Target, a bacterial cyclic pyranopterin monophosphate synthase: MKMVDVGDKPKTERVAVATARLRMLPATRERILAGQVEKGDVLAAARIAGIMAAKRTPDFVPLCHPIALAGVDVTLTPVDEGLEVRVRVKTVDRTGVEMEALTAACAAALTVYDMCKSVDRGMVIEAVQLDHKSGGRSGTWEREAP

Starting design, an 86-residue minibinder: MTNAEFFEEMAEFVGANRDSRRRLKGFGRRAYAYIQEQLKTATGRQRRNLRQGLMAAELLQDPNISEYTIDAVHDYAANANPDLRR

This is the structural model for those sequences.
């Protein structure tokens, strides 16, 4: 039996959502939210970095091939211990976008760290994880709430 | 032209031309070249901020740029001011 070639799969809508959490000092979080970080607007910079990283995922994950992304949404929101990065990626393609979402979450988190490290070198990037995927033959997967 | 004035111009151009991928791409190409020239003499935090602007300029050149990405570039240019962050 010939193995099914991935090139024969139909292009379908594919979505993935990933998150990362940053644990930081409360003063650091307040600086970010007030727009008072000396290196610039942390939230705006992290969004740009995440979008670019999603597009450049094959540069970091050698088994991923380039795909055209239909959308990359990066949001950063306050949570009790710091900030949460949430990335949603959409495409129409033969493969999913889980790695694009994860890579974008990492890059956005790294940008927050880099811009704030002079005042909070102890910041921790944690819980980088996939939370949702949909599309393709395997259907929908959701992370269960803790 | 100062870097701050340039990012203000980027914000104004993107806001005014968000419905024309062709115009955004042309501006993105020019913005990319301008920022690369500024990076030749930039150091420290100014250099870091200019590299973020370079990413924004590259995103404008994507012929399939989404409206969310156009909004993200606009917001970055309007709120990022690398010349004021030393």
């Amino acid at each position: 039996m010939k193995m099914v070639d991935v090139g024969d799969k139909p292009k379908t809508e594919r979505v993935a959502v990933a998150t990362a959490r940053l644990r930081m000092l409360p003063a650091t979080r307040e600086r970010i939210l007030a727009g008072q970080v000396e290196k610039g607007d942390v939230l705006a910079a992290a969004r740009i970095a995440g979008i670019m990283a999603a597009k450049r995922t094959p540069d970091f994950v050698p088994l991923c091939h380039p795909i055209a992304l239909a959308g990359v949404d990066v949001t950063l929101t306050p949570v009790d211990e710091g900030l949460e990065v949430r990335v949603r990626v959409k495409t129409v393609d033969r493969t999913g976008v889980e790695m694009e979402a994860l890579t974008a979450a990492c890059a956005a988190a790294l940008t927050v760290y880099d811009m704030c490290k002079s005042v909070d070198r102890g910041m921790v990037i944690e819980a980088v994880q996939l939370d949702h995927k949909s599309g393709g033959r395997s259907g929908t997967w959701e992370r269960e709430a803790p | 032209m100062t870097n701050a004035e340039f990012f203000e111009e980027m914000a104004e151009f993107v806001g005014a031309n968000r419905d024309s991928r062709r115009r955004l791409k042309g501006f993105g190409r020019r913005a990319y070249a301008y920022i690369q020239e500024q990076l030749k003499t930039a150091t420290g935090r100014q250099r870091r901020n200019l590299r973020q602007g370079l990413m924004a300029a590259e995103l404008l050149q994507d012929p399939n740029i989404s409206e969310y990405t156009i909004d993200a570039v606009h917001d970055y240019a309007a709120n990022a001011n690398p010349d004021l962050r030393r």

The site centres on a target helix whose nonpolar residues A44, I48, I51 and M52 lie beside the positively charged R47, K55 and R56. It is flanked by a target loop carrying E38, K39 and D41 and by a strand that includes A70 to D73. The binder meets it with its third and fourth helices and the loop between them. All structures and binding effects here are computed rather than measured, so they may be mistaken.

Binder R48, on the third helix, forms a salt bridge with target D114 but lies against the like-charged K39. Does R48Y make a better or a worse binder?

A better one, by prediction, and this variant becomes the current lead. The tyrosine rests against target K39 and M115. Replacing charge repulsion with aromatic packing probably outweighs the lost salt bridge.

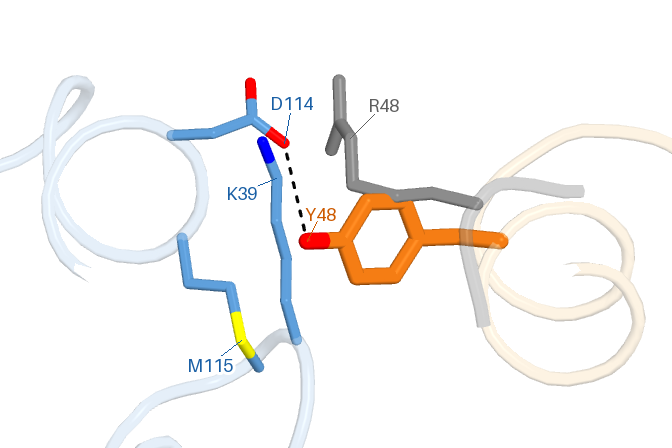
R48Y, with the old side chain in gray, the new one in orange and target K39, D114 and M115 in blue. These views use one predicted model apiece and draw its polar contacts as dashes; some don't hold up in repeat predictions, and the text doesn't count them.

On the fourth helix, binder Y68 touches target I51, V72, D73 and V74 and hydrogen bonds to the V74 backbone. If Y68V were built, would it beat the current lead?

Probably not; it is predicted to fall short. Valine keeps only the D73 contact, apparently lacking the reach to span helix and strand, and it has no hydroxyl to offer. Binder R45 also loses a hydrogen bond to the target's E38 backbone. Y68 stays.

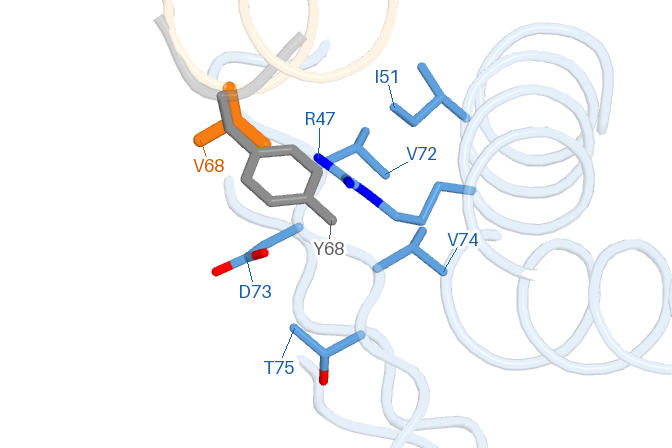
Y68V beside target I51, V72, D73 and V74.

If Y48T replaces the tyrosine lying against target K39 and M115, does the binder hold on any differently?

Yes, its modelled hold weakens, so Y48 stays. Threonine makes no lasting contact with the target, probably because it is too short to cross the gap.

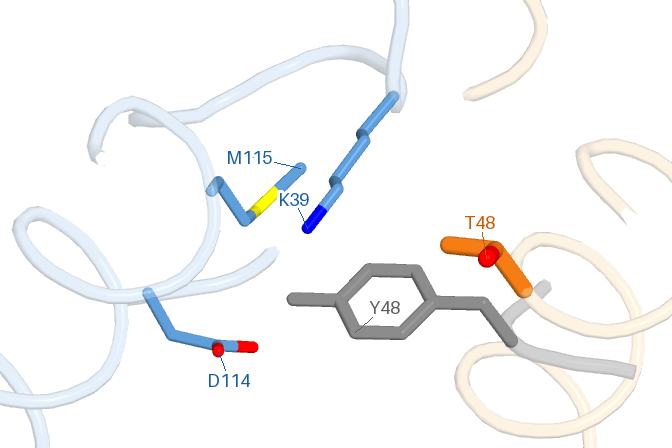
Y48T beside target K39, D114 and M115.

Binder K25, on the second helix, has no stable target contact, while S66, in the loop before the fourth helix, just grazes target A70. Should I expect K25Q with S66D to boost binding?

Yes, a boost is predicted, and both edits join the current lead. D66 sits against target A70 and G71 and hydrogen bonds to the V72 backbone, while binder M55 gains contact with target A49. Aspartate is a good acceptor for a backbone NH, which makes it a plausible cause, though neither edit is tested alone.

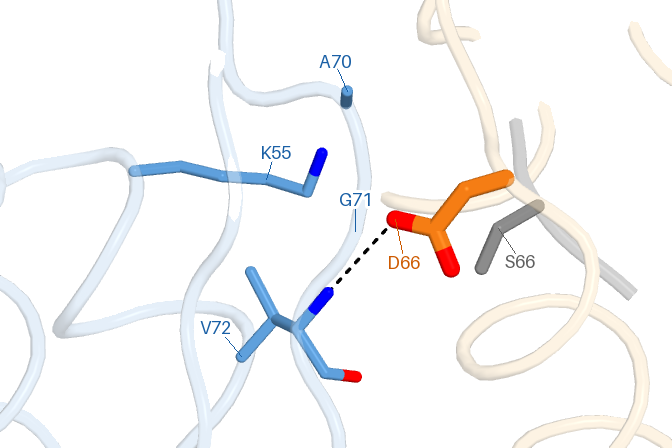
S66D beside target A70, G71 and V72.

Is complex formation favoured or disfavoured by D66I, which replaces the aspartate touching target A70, G71 and V72?

Disfavoured in the model, so D66 stays. Isoleucine cannot hydrogen bond through its side chain and finds no steady partner, suggesting that this strand needs a polar group. Elsewhere, binder I65 and Y68 pick up target L69 and G71 respectively, while M55 loses target A49 and Y68 loses target D73.

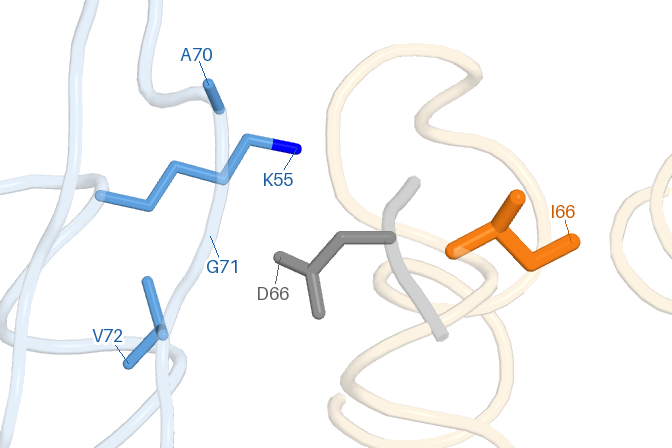
D66I beside target A70, G71 and V72.

Binder P82, late in the fourth helix, makes no sustained contact with the target. Could you assess whether P82R gives a better or a worse binder?

A far better one is predicted, and R82 is carried forward. The contacts do not explain it: arginine has no steady partner either, and binder R45 loses its packing against target E38. Removing a proline may stabilize the helix, but that is conjecture.

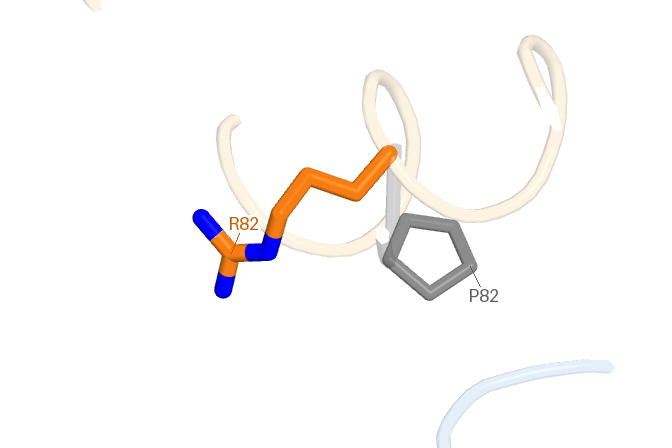
P82R, with no target residue close enough to be drawn.

On the third helix, binder M55 touches target I48, A49 and M52, and binder L59 touches I48, I51, M52 and K55. Would a variant with M55L and L59S outdo the current lead?

Probably not; it is expected to fall far short, and neither edit is kept. No reliable bound arrangement emerges, so the new contacts are unknown. A small polar serine would cover this nonpolar patch poorly, though the branched leucine at 55 may share the blame.

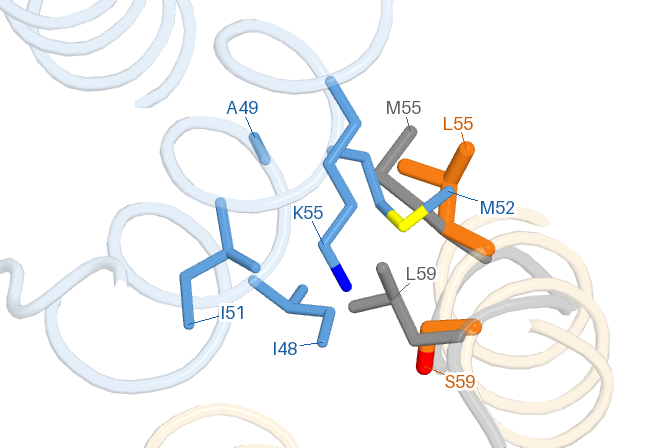
M55L and L59S beside target I48, A49, I51, M52 and K55.

In the current lead, binder Y48 leans on target K39. If we swap in Y48E, does the grip change?

Yes, the predicted grip is much weaker, and the edit is dropped. Glutamate still touches K39, and binder R45 regains its packing against target E38, so the contacts alone do not account for the loss. A negative charge may be unwelcome near the target's E38 and D114.

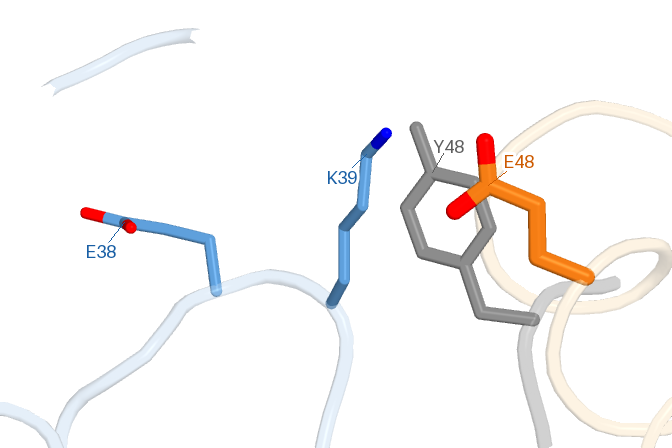
Y48E beside target E38 and K39.

Binder Y48 touches target K39, and Y76, on the fourth helix, covers target A44 and I48. Should I expect Y48F with Y76L to strengthen binding?

No, expect a decline, so both tyrosines stay. Each replacement keeps the same partners, leaving no obvious cause. The missing hydroxyl at 48 or the smaller surface at 76 could matter, and this variant cannot separate them.

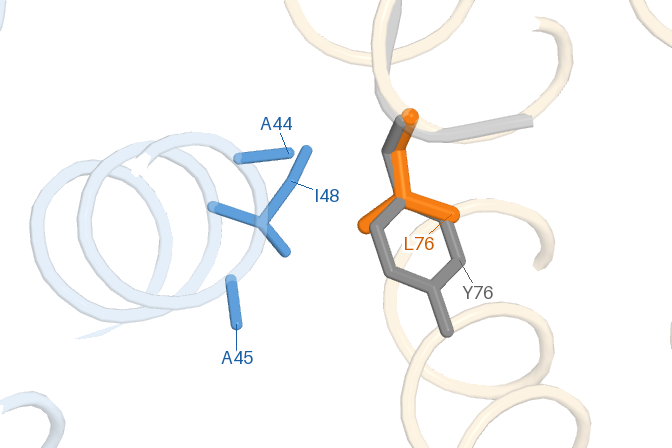
Y76L beside target A44, A45 and I48.

Binder L59 nestles among target I48, I51, M52 and K55. Does L59F favour or disfavour the complex?

The prediction strongly disfavours it, and L59 stays. The variant cannot be placed on the target with confidence. Phenylalanine is also nonpolar, so the likely trouble is shape, with a rigid ring crowding a space that leucine fits.

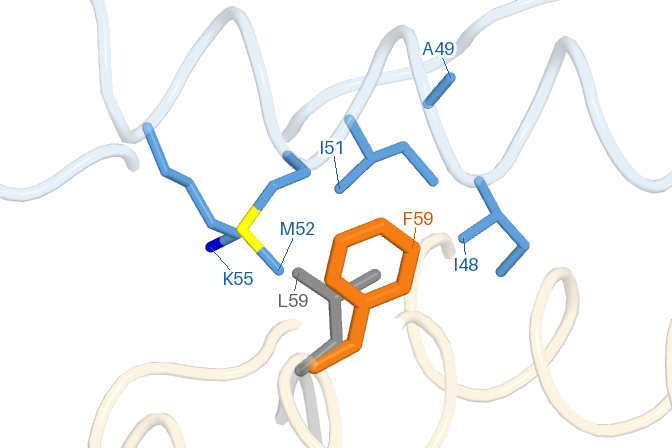
L59F laid onto the earlier design's pose, beside target I48, I51, M52 and K55.

Binder V73, on the fourth helix, only brushes target I48. Is the V73W variant a better or a worse binder?

A far worse one, as computed, so V73 stays. The model settles on no dependable complex. Tryptophan may be too bulky here, either pushing the target away or disturbing the binder's own helices.

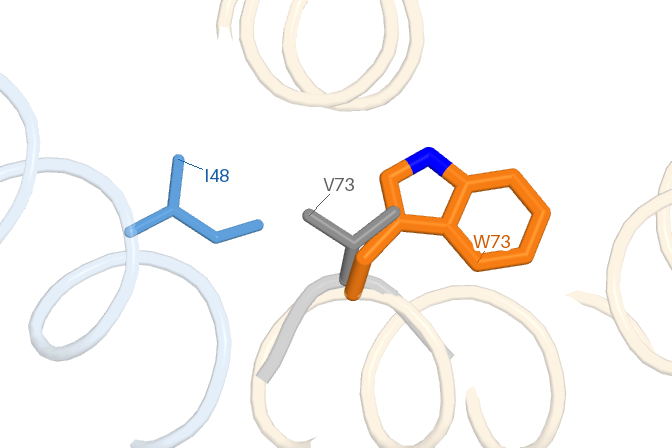
V73W beside target I48.

Binder N79, also on the fourth helix, touches target D41 and hydrogen bonds to it. Assuming N79A were built, would it bind better than the current lead?

Most likely yes, by a wide predicted margin, and A79 is carried forward. Alanine gives up the hydrogen bond but still touches D41. Binder Q52 gains a hydrogen bond to the target's K39 backbone, and Y76 now reaches target A45. The smaller, helix-friendly residue may let the surrounding surfaces fit more closely.

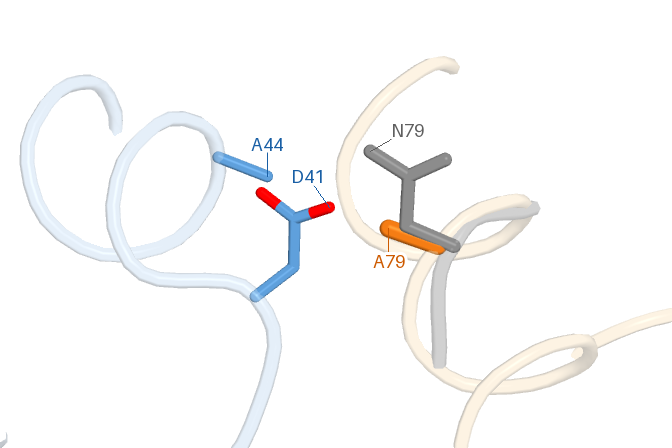
N79A beside target D41 and A44.

Binder Y76 now spans target A44, A45 and I48. With Y76F swapped in, does the binder hold on any differently?

Not really; the modelled hold is about the same, and the current lead keeps Y76. Phenylalanine retains A44 and I48 but loses A45, which suggests that the ring does most of the work and the hydroxyl adds little.

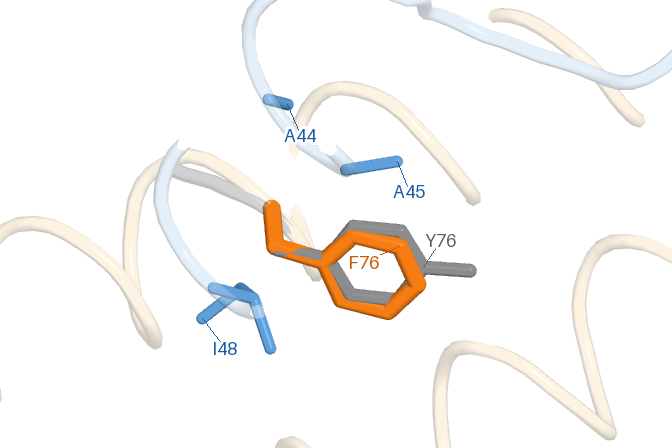
Y76F beside target A44, A45 and I48.

Binder R45, on the third helix, makes only glancing contact with target E38. Should I expect a boost from R45K?

No, expect essentially no change, and R45 stays. Lysine skims E38 just as lightly. At such a loose contact, one long positive side chain seems to serve as well as another.

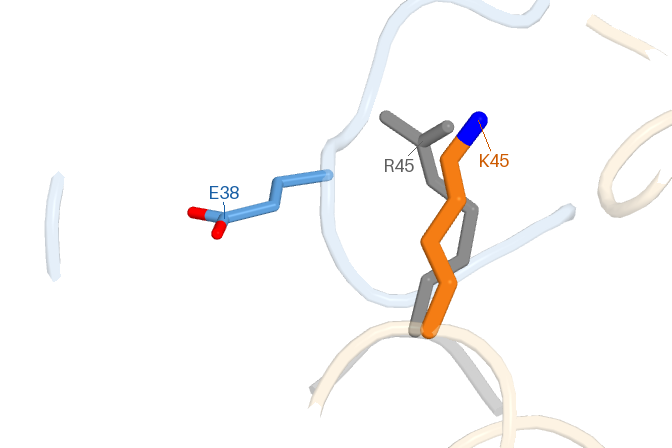
R45K beside target E38.

While binder R45 grazes target E38, binder D75 on the fourth helix forms a salt bridge with target R47. Is complex formation favoured or disfavoured by R45E with D75N?

Disfavoured, the model says, and neither edit is kept. E45 presses against the like-charged E38, and N75 only skims target A44 and R47. Binder D71 takes over the bridge to R47 and binder D83 meets target G40 and the D41 backbone, but Q52 loses its hydrogen bond to target K39. Repulsion at 45, the lost charge at 75 or both could be responsible.

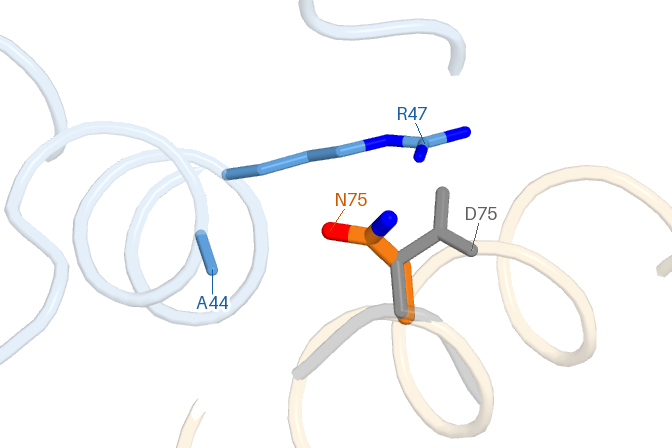
D75N beside target A44 and R47.

Binder D62, in the loop after the third helix, forms a salt bridge with target K55. Does D62E turn this into a better or a worse binder?

Neither; predicted binding stays comparable, and D62 remains. Glutamate lies against K55 without the salt bridge, and binder Y76 loses target A45. This particular charge pair may contribute only modestly.

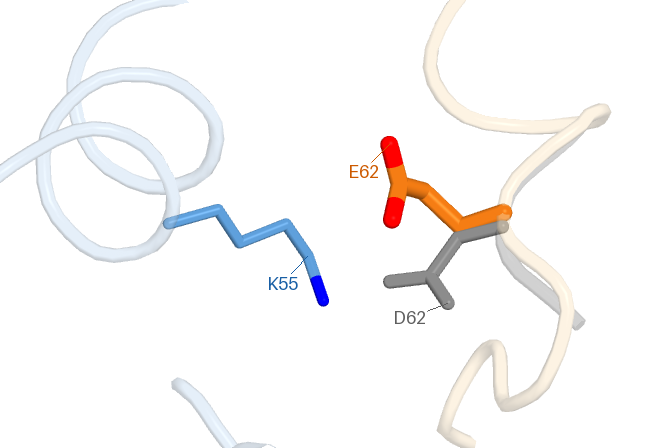
D62E beside target K55.

The best design overall carries K25Q, R48Y, S66D, N79A and P82R, and is predicted to bind far better than the start.

Its sequence: MTNAEFFEEMAEFVGANRDSRRRLQGFGRRAYAYIQEQLKTATGRQRYNLRQGLMAAELLQDPNIDEYTIDAVHDYAAAANRDLRR

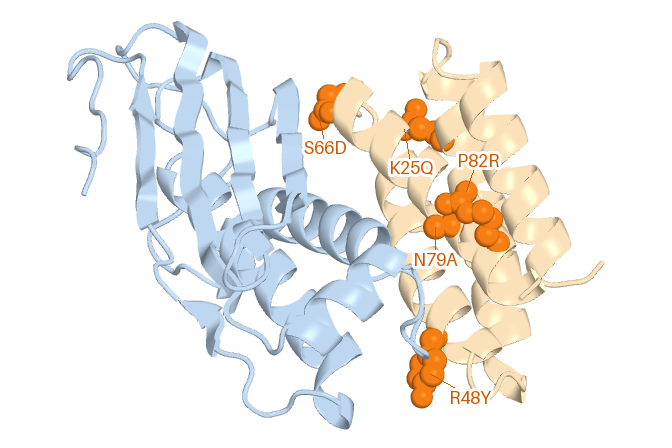
The whole final complex, with the target in pale blue, the binder in pale orange and the side chains that differ from the start as orange spheres.

What does this target want from a binder?

The predictions favour a closely fitted nonpolar centre, with binder M55 and L59 covering the target helix around I48 and M52, and an aromatic ring at 76 over target A44 and I48. Around that centre they favour tyrosine at 48 against target K39, and tyrosine at 68 with aspartate at 66 along the target strand. On the fourth helix they prefer alanine to asparagine at 79, and arginine to proline at 82, although 82 has no steady contact. Binder E58, D62 and D75 supply negative partners for target R56, K55 and R47, and conservative edits at 45, 62 and 76 make little difference.

The predictions argue against bulky rings at 59 or 73, short side chains at 48 or 68, arginine or especially glutamate at 48, and isoleucine at 66. They also disfavour M55L with L59S, Y48F with Y76L, and R45E with D75N, each judged only as a pair.